Interviewer: The target is a bacterial arsenite methyltransferase: MRLELKEDSSVLEVGPGPGYFSIPIAKRLQTGRLVLADIQQEMLEYARKRIQKKRIENVDYYLCDGKKIDLQDESFDRIFMVTVIGEIENKQDYIREFYRLMKKDGIISISELAGDPDKLTISEVKDLFENSGFEFYKIYGNDKNYTINFVKK

The starting design is a 91-residue minibinder: KKKYSQEELEDIFDDLADLVFSYAMDNDSIDPLKLYRYVMSFRPEVLAGNVTLKDIKDAFRYIFRKAAGDDEASKEAMDEILEEFFDYIEN

A model of the two together, with the target as the first chain:
Amino acid sequence: MRLELKEDSSVLEVGPGPGYFSIPIAKRLQTGRLVLADIQQEMLEYARKRIQKKRIENVDYYLCDGKKIDLQDESFDRIFMVTVIGEIENKQDYIREFYRLMKKDGIISISELAGDPDKLTISEVKDLFENSGFEFYKIYGNDKNYTINFVKK
Amino acid sequence: KKKYSQEELEDIFDDLADLVFSYAMDNDSIDPLKLYRYVMSFRPEVLAGNVTLKDIKDAFRYIFRKAAGDDEASKEAMDEILEEFFDYIEN
Repeated sequence: MRLELKEDSSVLEVGPGPGYFSIPIAKRLQTGRLVLADIQQEMLEYARKRIQKKRIENVDYYLCDGKKIDLQDESFDRIFMVTVIGEIENKQDYIREFYRLMKKDGIISISELAGDPDKLTISEVKDLFENSGFEFYKIYGNDKNYTINFVKK
Repeated sequence: KKKYSQEELEDIFDDLADLVFSYAMDNDSIDPLKLYRYVMSFRPEVLAGNVTLKDIKDAFRYIFRKAAGDDEASKEAMDEILEEFFDYIEN
């Protein structure tokens, strides 16, 4: 719902963990696709096994090397991450990659939670993304737990 | 009364999480980040083998009620879903 998904959306999830957002999103992408990206092979394998057990077939998996995301330009309608942006060491380089990967008018969604040791403030995330060409769109929640959305014009 | 292996308890936890997040996706009144925070806070106890099946059921009821705020209809709906799920896995 915070992603404003369509059935044909192409979605990238960065750092999916056990796949608790991945599975319900993939089920709503009736003609679209979901790509799960993670630097940890074990995390992708865990999510993949659960997704395959549920016979969900519209999910692809990408193992990141921590430097670039070697996927096609302007291929995603939506990019999202929950509790992940603070863990990325080379944030600006990755945000430029997200900009490259996103379609025009696409939405990137950043969520942070209280208790995450790497949590960024709303202002920090806003500065990072606006300095990379993204335009602020909408925010949900507050400084404790938030989702902030940006658009690629 | 059926006993559950550690692997079965972890699978049950994941299956319950999948149900609850699917419900939250369809209901704007449910805070998905609050739900995620509580689920992920409890998950280490499951992975460590420190919980029973009853603990998992009680945890999801509590977690969902906290995430649903004042949406009493969703709380009642989720209570029924949880009872049906646990009846199913114990049969």

How does it sit?

Designer: Its first two helices lie across the target. Binder F21, Y36, M40 and R43 gather around target Y20, while binder L33 reaches target L113 and Y146. Aspartates along helix 1 pair with target R50, K53 and K54. All structures and outcomes here are computational predictions, presumably sensible guesses but not measured results.

Interviewer: What happens with A17V and R37W in the binder?

Designer: The pair ranks worse, so the parent sequence stays. Tryptophan turns a glancing contact into packing against target L113 and a hydrogen bond to the A114 backbone. Valine still meets target Y20, but binder D14 stops resting against that ring, perhaps through crowding.

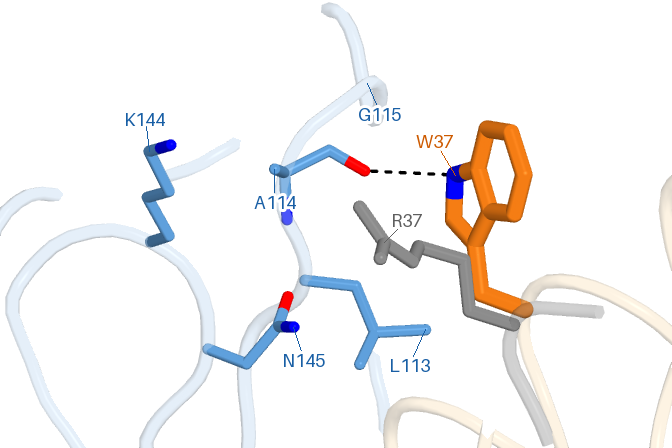
Binder R37W near target L113, A114 and N145, with the old side chain gray, the new one orange and target residues blue. The close-ups each come from a single predicted structure, whose polar contacts are dashed; only those that persist from model to model count as bonds in the text.

Interviewer: And A17T with R43M?

Designer: That is predicted to be strongly deleterious and is dropped. Threonine keeps alanine's contact with target Y20. Methionine touches that ring too, but cannot make arginine's hydrogen bonds to target Y20 and Y46, and binder D14 loses its bonds to both. Dismantling this polar network probably matters.

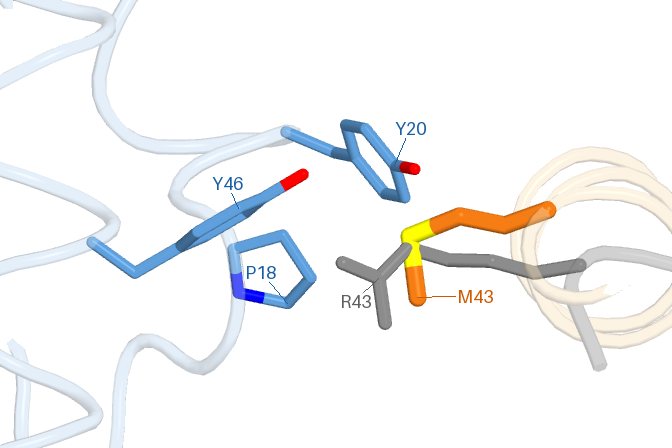
Binder R43M with target P18, Y20 and Y46.

Interviewer: What about A17V with L33N?

Designer: It ranks worse and is set aside. Valine again meets target Y20. Asparagine keeps target L113 and hydrogen-bonds to T147, but gives up leucine's packing with S111, N145 and Y146. Binder R43 also loses its bond to target Y46. Either change could be responsible.

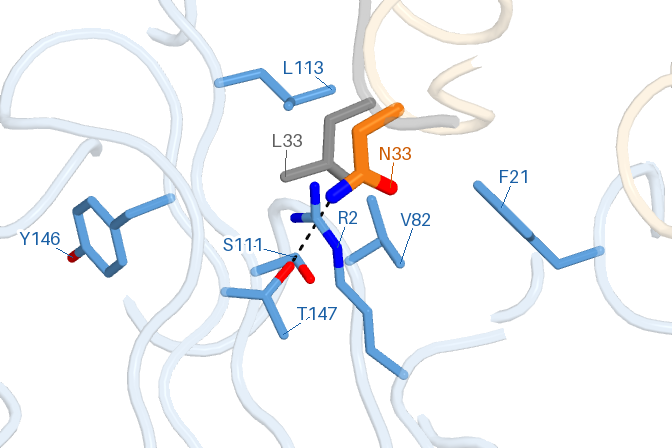
Binder L33N among target S111, L113, Y146 and T147.

Interviewer: How do M25G and V39D fare?

Designer: They rank far worse, and neither is kept. The model finds no reliable placement for the binder, so new contacts cannot be read. Glycine removes the side chain lying against target P24, I25 and R28, while aspartate puts a charge where valine met target Y20. Both are plausibly costly.

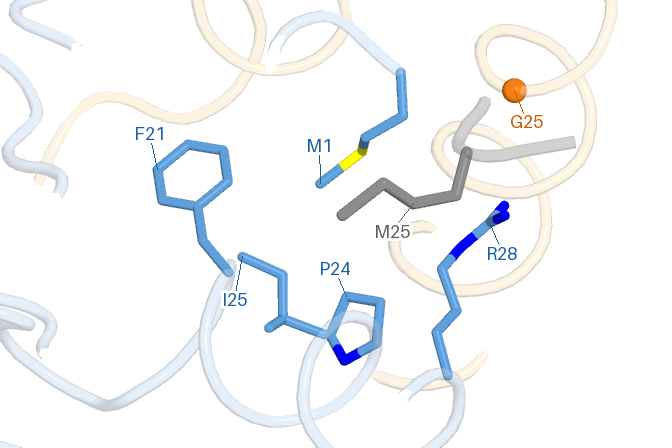
Binder M25G with target P24, I25 and R28.

Interviewer: Next is D14N with R37K.

Designer: This is predicted to be beneficial and becomes the parent sequence. Asparagine keeps the hydrogen bonds to target Y20 and Y46, though the salt bridge to R50 goes. Lysine, like arginine, only grazes target L113 and A114. Binder E10 now rests against target Y46 and hydrogen-bonds to it, which may explain the gain.

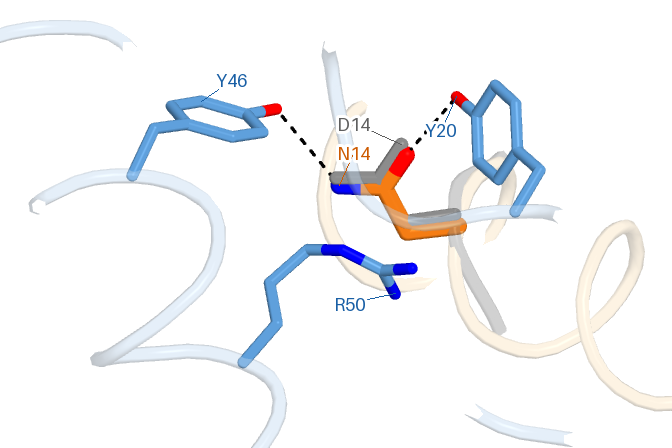
Binder D14N with target Y20, Y46 and R50.

Interviewer: What do S22D and V39T do?

Designer: They rank better, and both join the parent sequence. Serine's side-chain hydrogen bond to target R28 becomes a salt bridge, and the backbone bond remains. Threonine, shaped much like valine, stays against target Y20. Binder P32 gains target F21, while binder Y36 loses target L113. The new charge pair is a likely contributor, though it is not isolated.

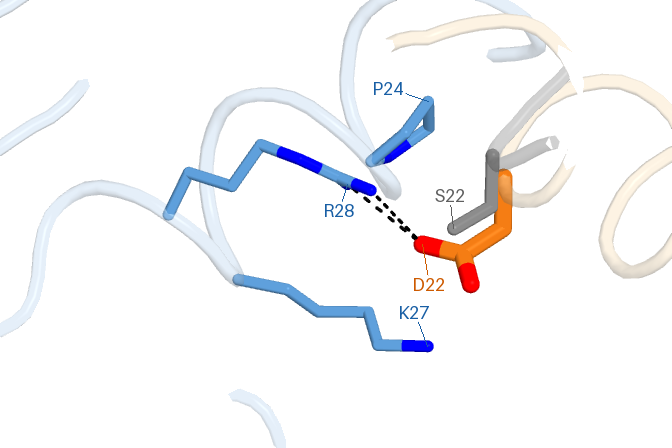
Binder S22D near target P24, K27 and R28.

Interviewer: And M25I with R43L?

Designer: The result ranks worse, so the parent sequence stands. Isoleucine keeps methionine's contacts with target P24 and R28 and adds target I25. Leucine, however, only skims target P18, Y20 and Y46, without arginine's hydrogen bonds. As with R43M, a nonpolar replacement seems a poor match for those tyrosine hydroxyls.

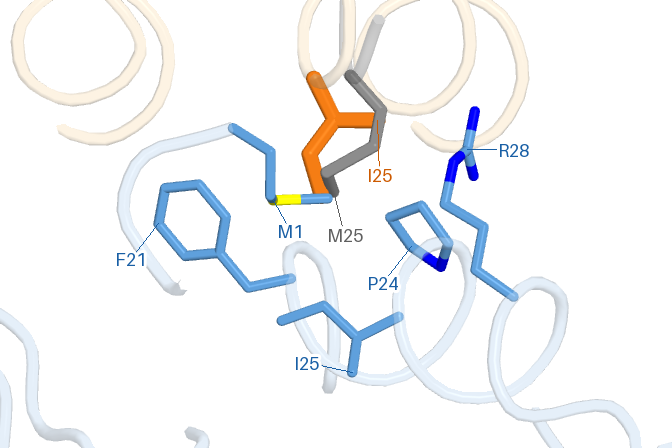
Binder M25I beside target P24, I25 and R28.

Interviewer: What about D28E with P32I?

Designer: They are predicted to be neutral and are not carried forward. Binder D28 only brushed target M1, and glutamate finds no lasting partner. Isoleucine keeps proline's contact with target F21 but loses R2. Binder Y36 gains target Y20 as binder L33 loses target N145, so small shifts may cancel.

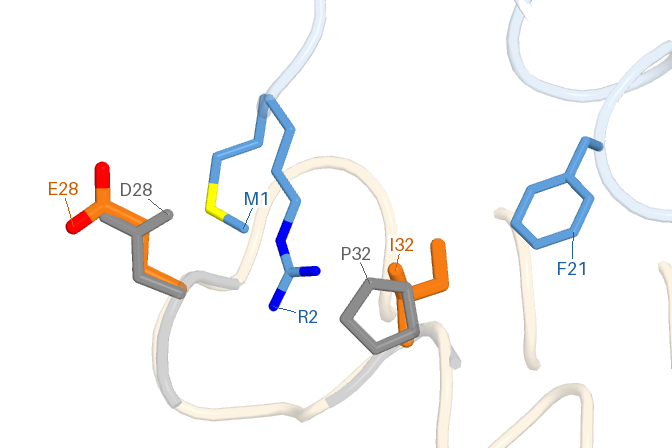
Binder P32I and D28E near target M1, R2 and F21.

Interviewer: How about D18N and D28V?

Designer: That step is predicted to be deleterious and is discarded. Valine, like the aspartate before it, hardly reaches target M1. Asparagine trades salt bridges with target R50 and K54 for a hydrogen bond to R50 and contact with I23. The lost charge is the likelier cause.

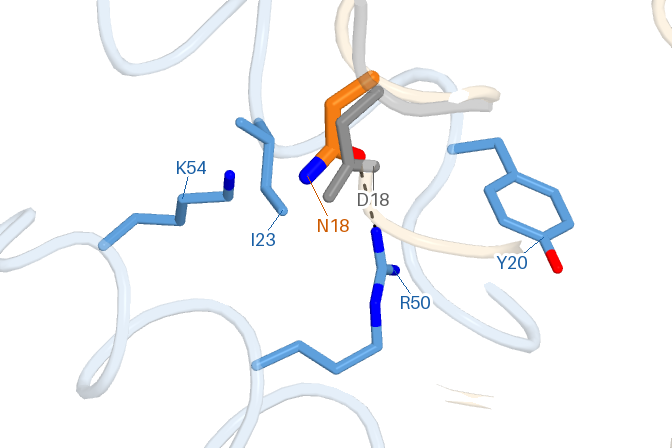
Binder D18N with target I23, R50 and K54.

Interviewer: Then E10D with D26T?

Designer: It ranks worse, leaving the parent sequence unchanged. Aspartate, a carbon shorter than glutamate, no longer holds target Y46. Threonine cannot form the salt bridge that binder D26 made with target R28. Lost reach and lost charge could both contribute.

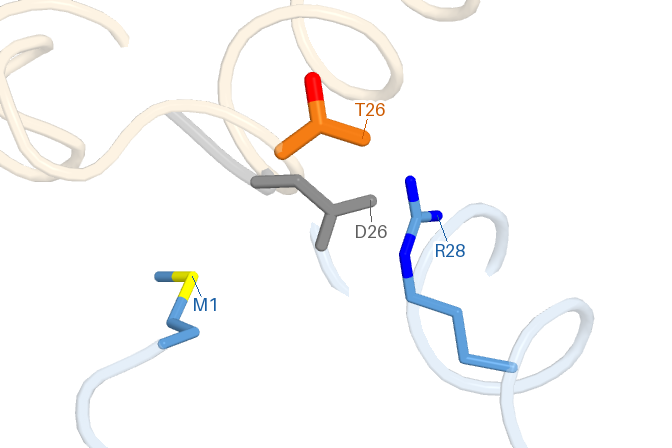
Binder D26T near target M1 and R28.

Interviewer: What comes of D18W and K37I?

Designer: The pair is predicted to be strongly deleterious, and both changes are dropped. Tryptophan lies against target I23, P24 and K27, abandoning the salt bridges to R50 and K54. Isoleucine settles against target L113, but binder E10 loses target Y46. The added nonpolar contact apparently cannot replace those polar links.

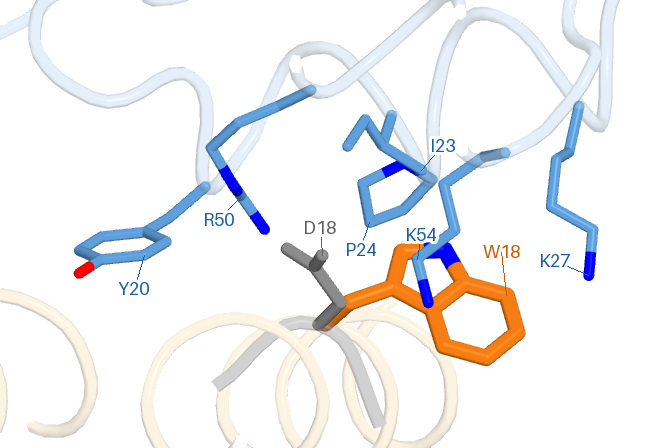
Binder D18W among target I23, P24, K27, R50 and K54.

Interviewer: And D31A with M40F?

Designer: This ranks worse and is not kept. Alanine gives up only a faint contact with target R2. Phenylalanine keeps target P18 but loses Y20, and binder R43 loses its hydrogen bonds to target Y20 and Y46. A rigid ring may disrupt a spot that flexible methionine fits.

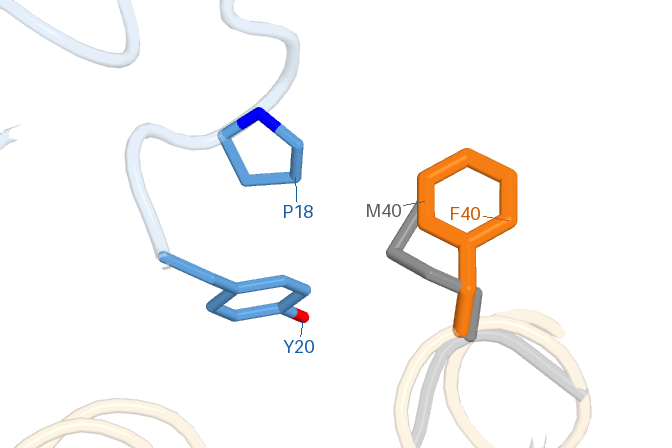
Binder M40F with target P18 and Y20.

Interviewer: What about D31Q with Y36F?

Designer: The pair is predicted to be neutral, so the parent sequence remains. Glutamine drops the faint contact with target R2. Phenylalanine keeps tyrosine's contacts with target F21 and V82 and adds L113, suggesting that the hydroxyl is dispensable.

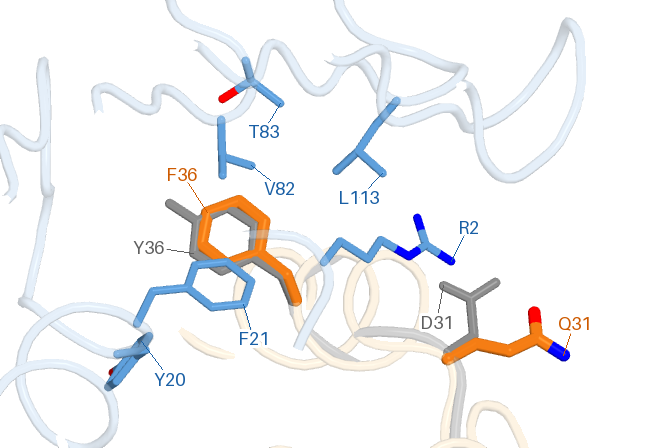
Binder Y36F and D31Q with target R2, F21, V82 and L113.

Interviewer: How do D18E and D22E compare?

Designer: They rank far worse and are left out. Binder E18 still pairs with target R50 and K54, but binder E22 leaves target R28 for K27, and binder P32 loses target F21. Charge is preserved, so side-chain length may matter, although the contacts do not fully explain so large a drop.

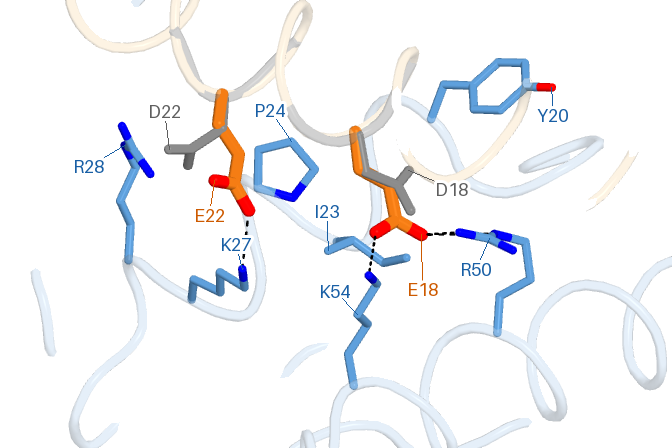
Binder D18E and D22E with target K27, R28, R50 and K54.

Interviewer: And N14W with F21Y?

Designer: That is predicted to be neutral and is not adopted. Tryptophan spreads across target P18, Y20, Y46 and R50, keeping the hydrogen bond to Y46 but losing the one to Y20. Binder Y21 keeps the contacts with target Y20 and F21 and adds P24. Binder A17 loses target Y20, so gains and losses may balance.

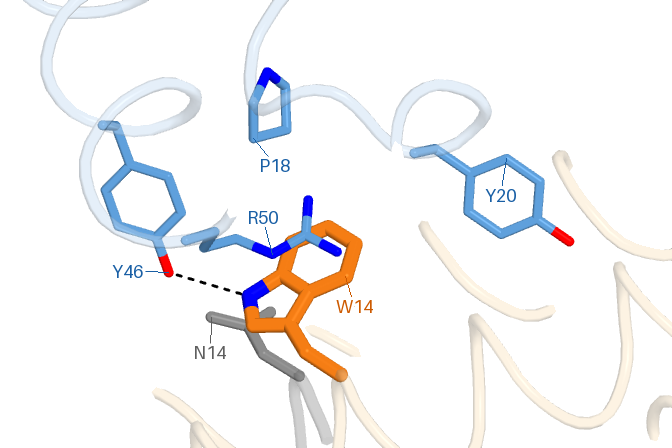
Binder N14W with target P18, Y20, Y46 and R50.

Interviewer: Which design is best overall?

Designer: The one carrying D14N, S22D, R37K and V39T, which ranks better than the start and has a confidently predicted interface: KKKYSQEELEDIFNDLADLVFDYAMDNDSIDPLKLYKYTMSFRPEVLAGNVTLKDIKDAFRYIFRKAAGDDEASKEAMDEILEEFFDYIEN

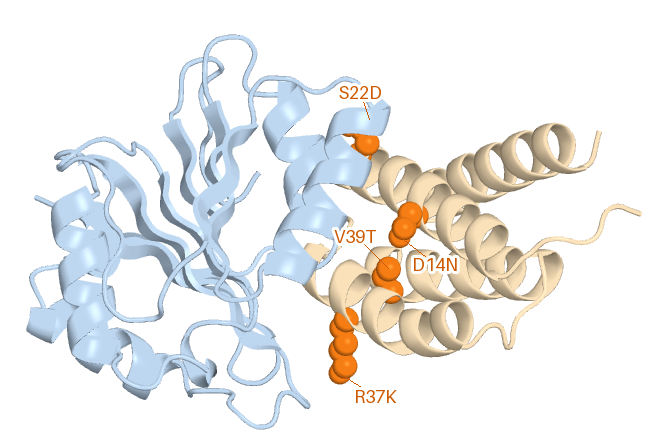
The final complex, with the target pale blue, the binder pale orange and side chains that differ from the start as orange spheres.

Interviewer: What does this target want from a binder?

Designer: Since the changes come in pairs, individual preferences are inferences. Around target Y20 and Y46, the predictions favor hydrogen bonding from binder E10, N14 and R43, supported by small A17, uncharged T39 and flexible M40. They favor aspartates at binder 18, 22 and 26, facing target R50, K54 and R28. Nonpolar contact comes from binder M25, L33 and rings at 21 and 36, where phenylalanine and tyrosine both seem acceptable. Binder 28 and 31 seem to contribute little.

The predictions argue against nonpolar replacements at binder 18, 37 or 43, branching at 17, shortening E10, lengthening D18 and D22 together, and pairing glycine at 25 with a charge at 39. Extra contact is not favored when it costs the polar links around the target's tyrosines and basic residues.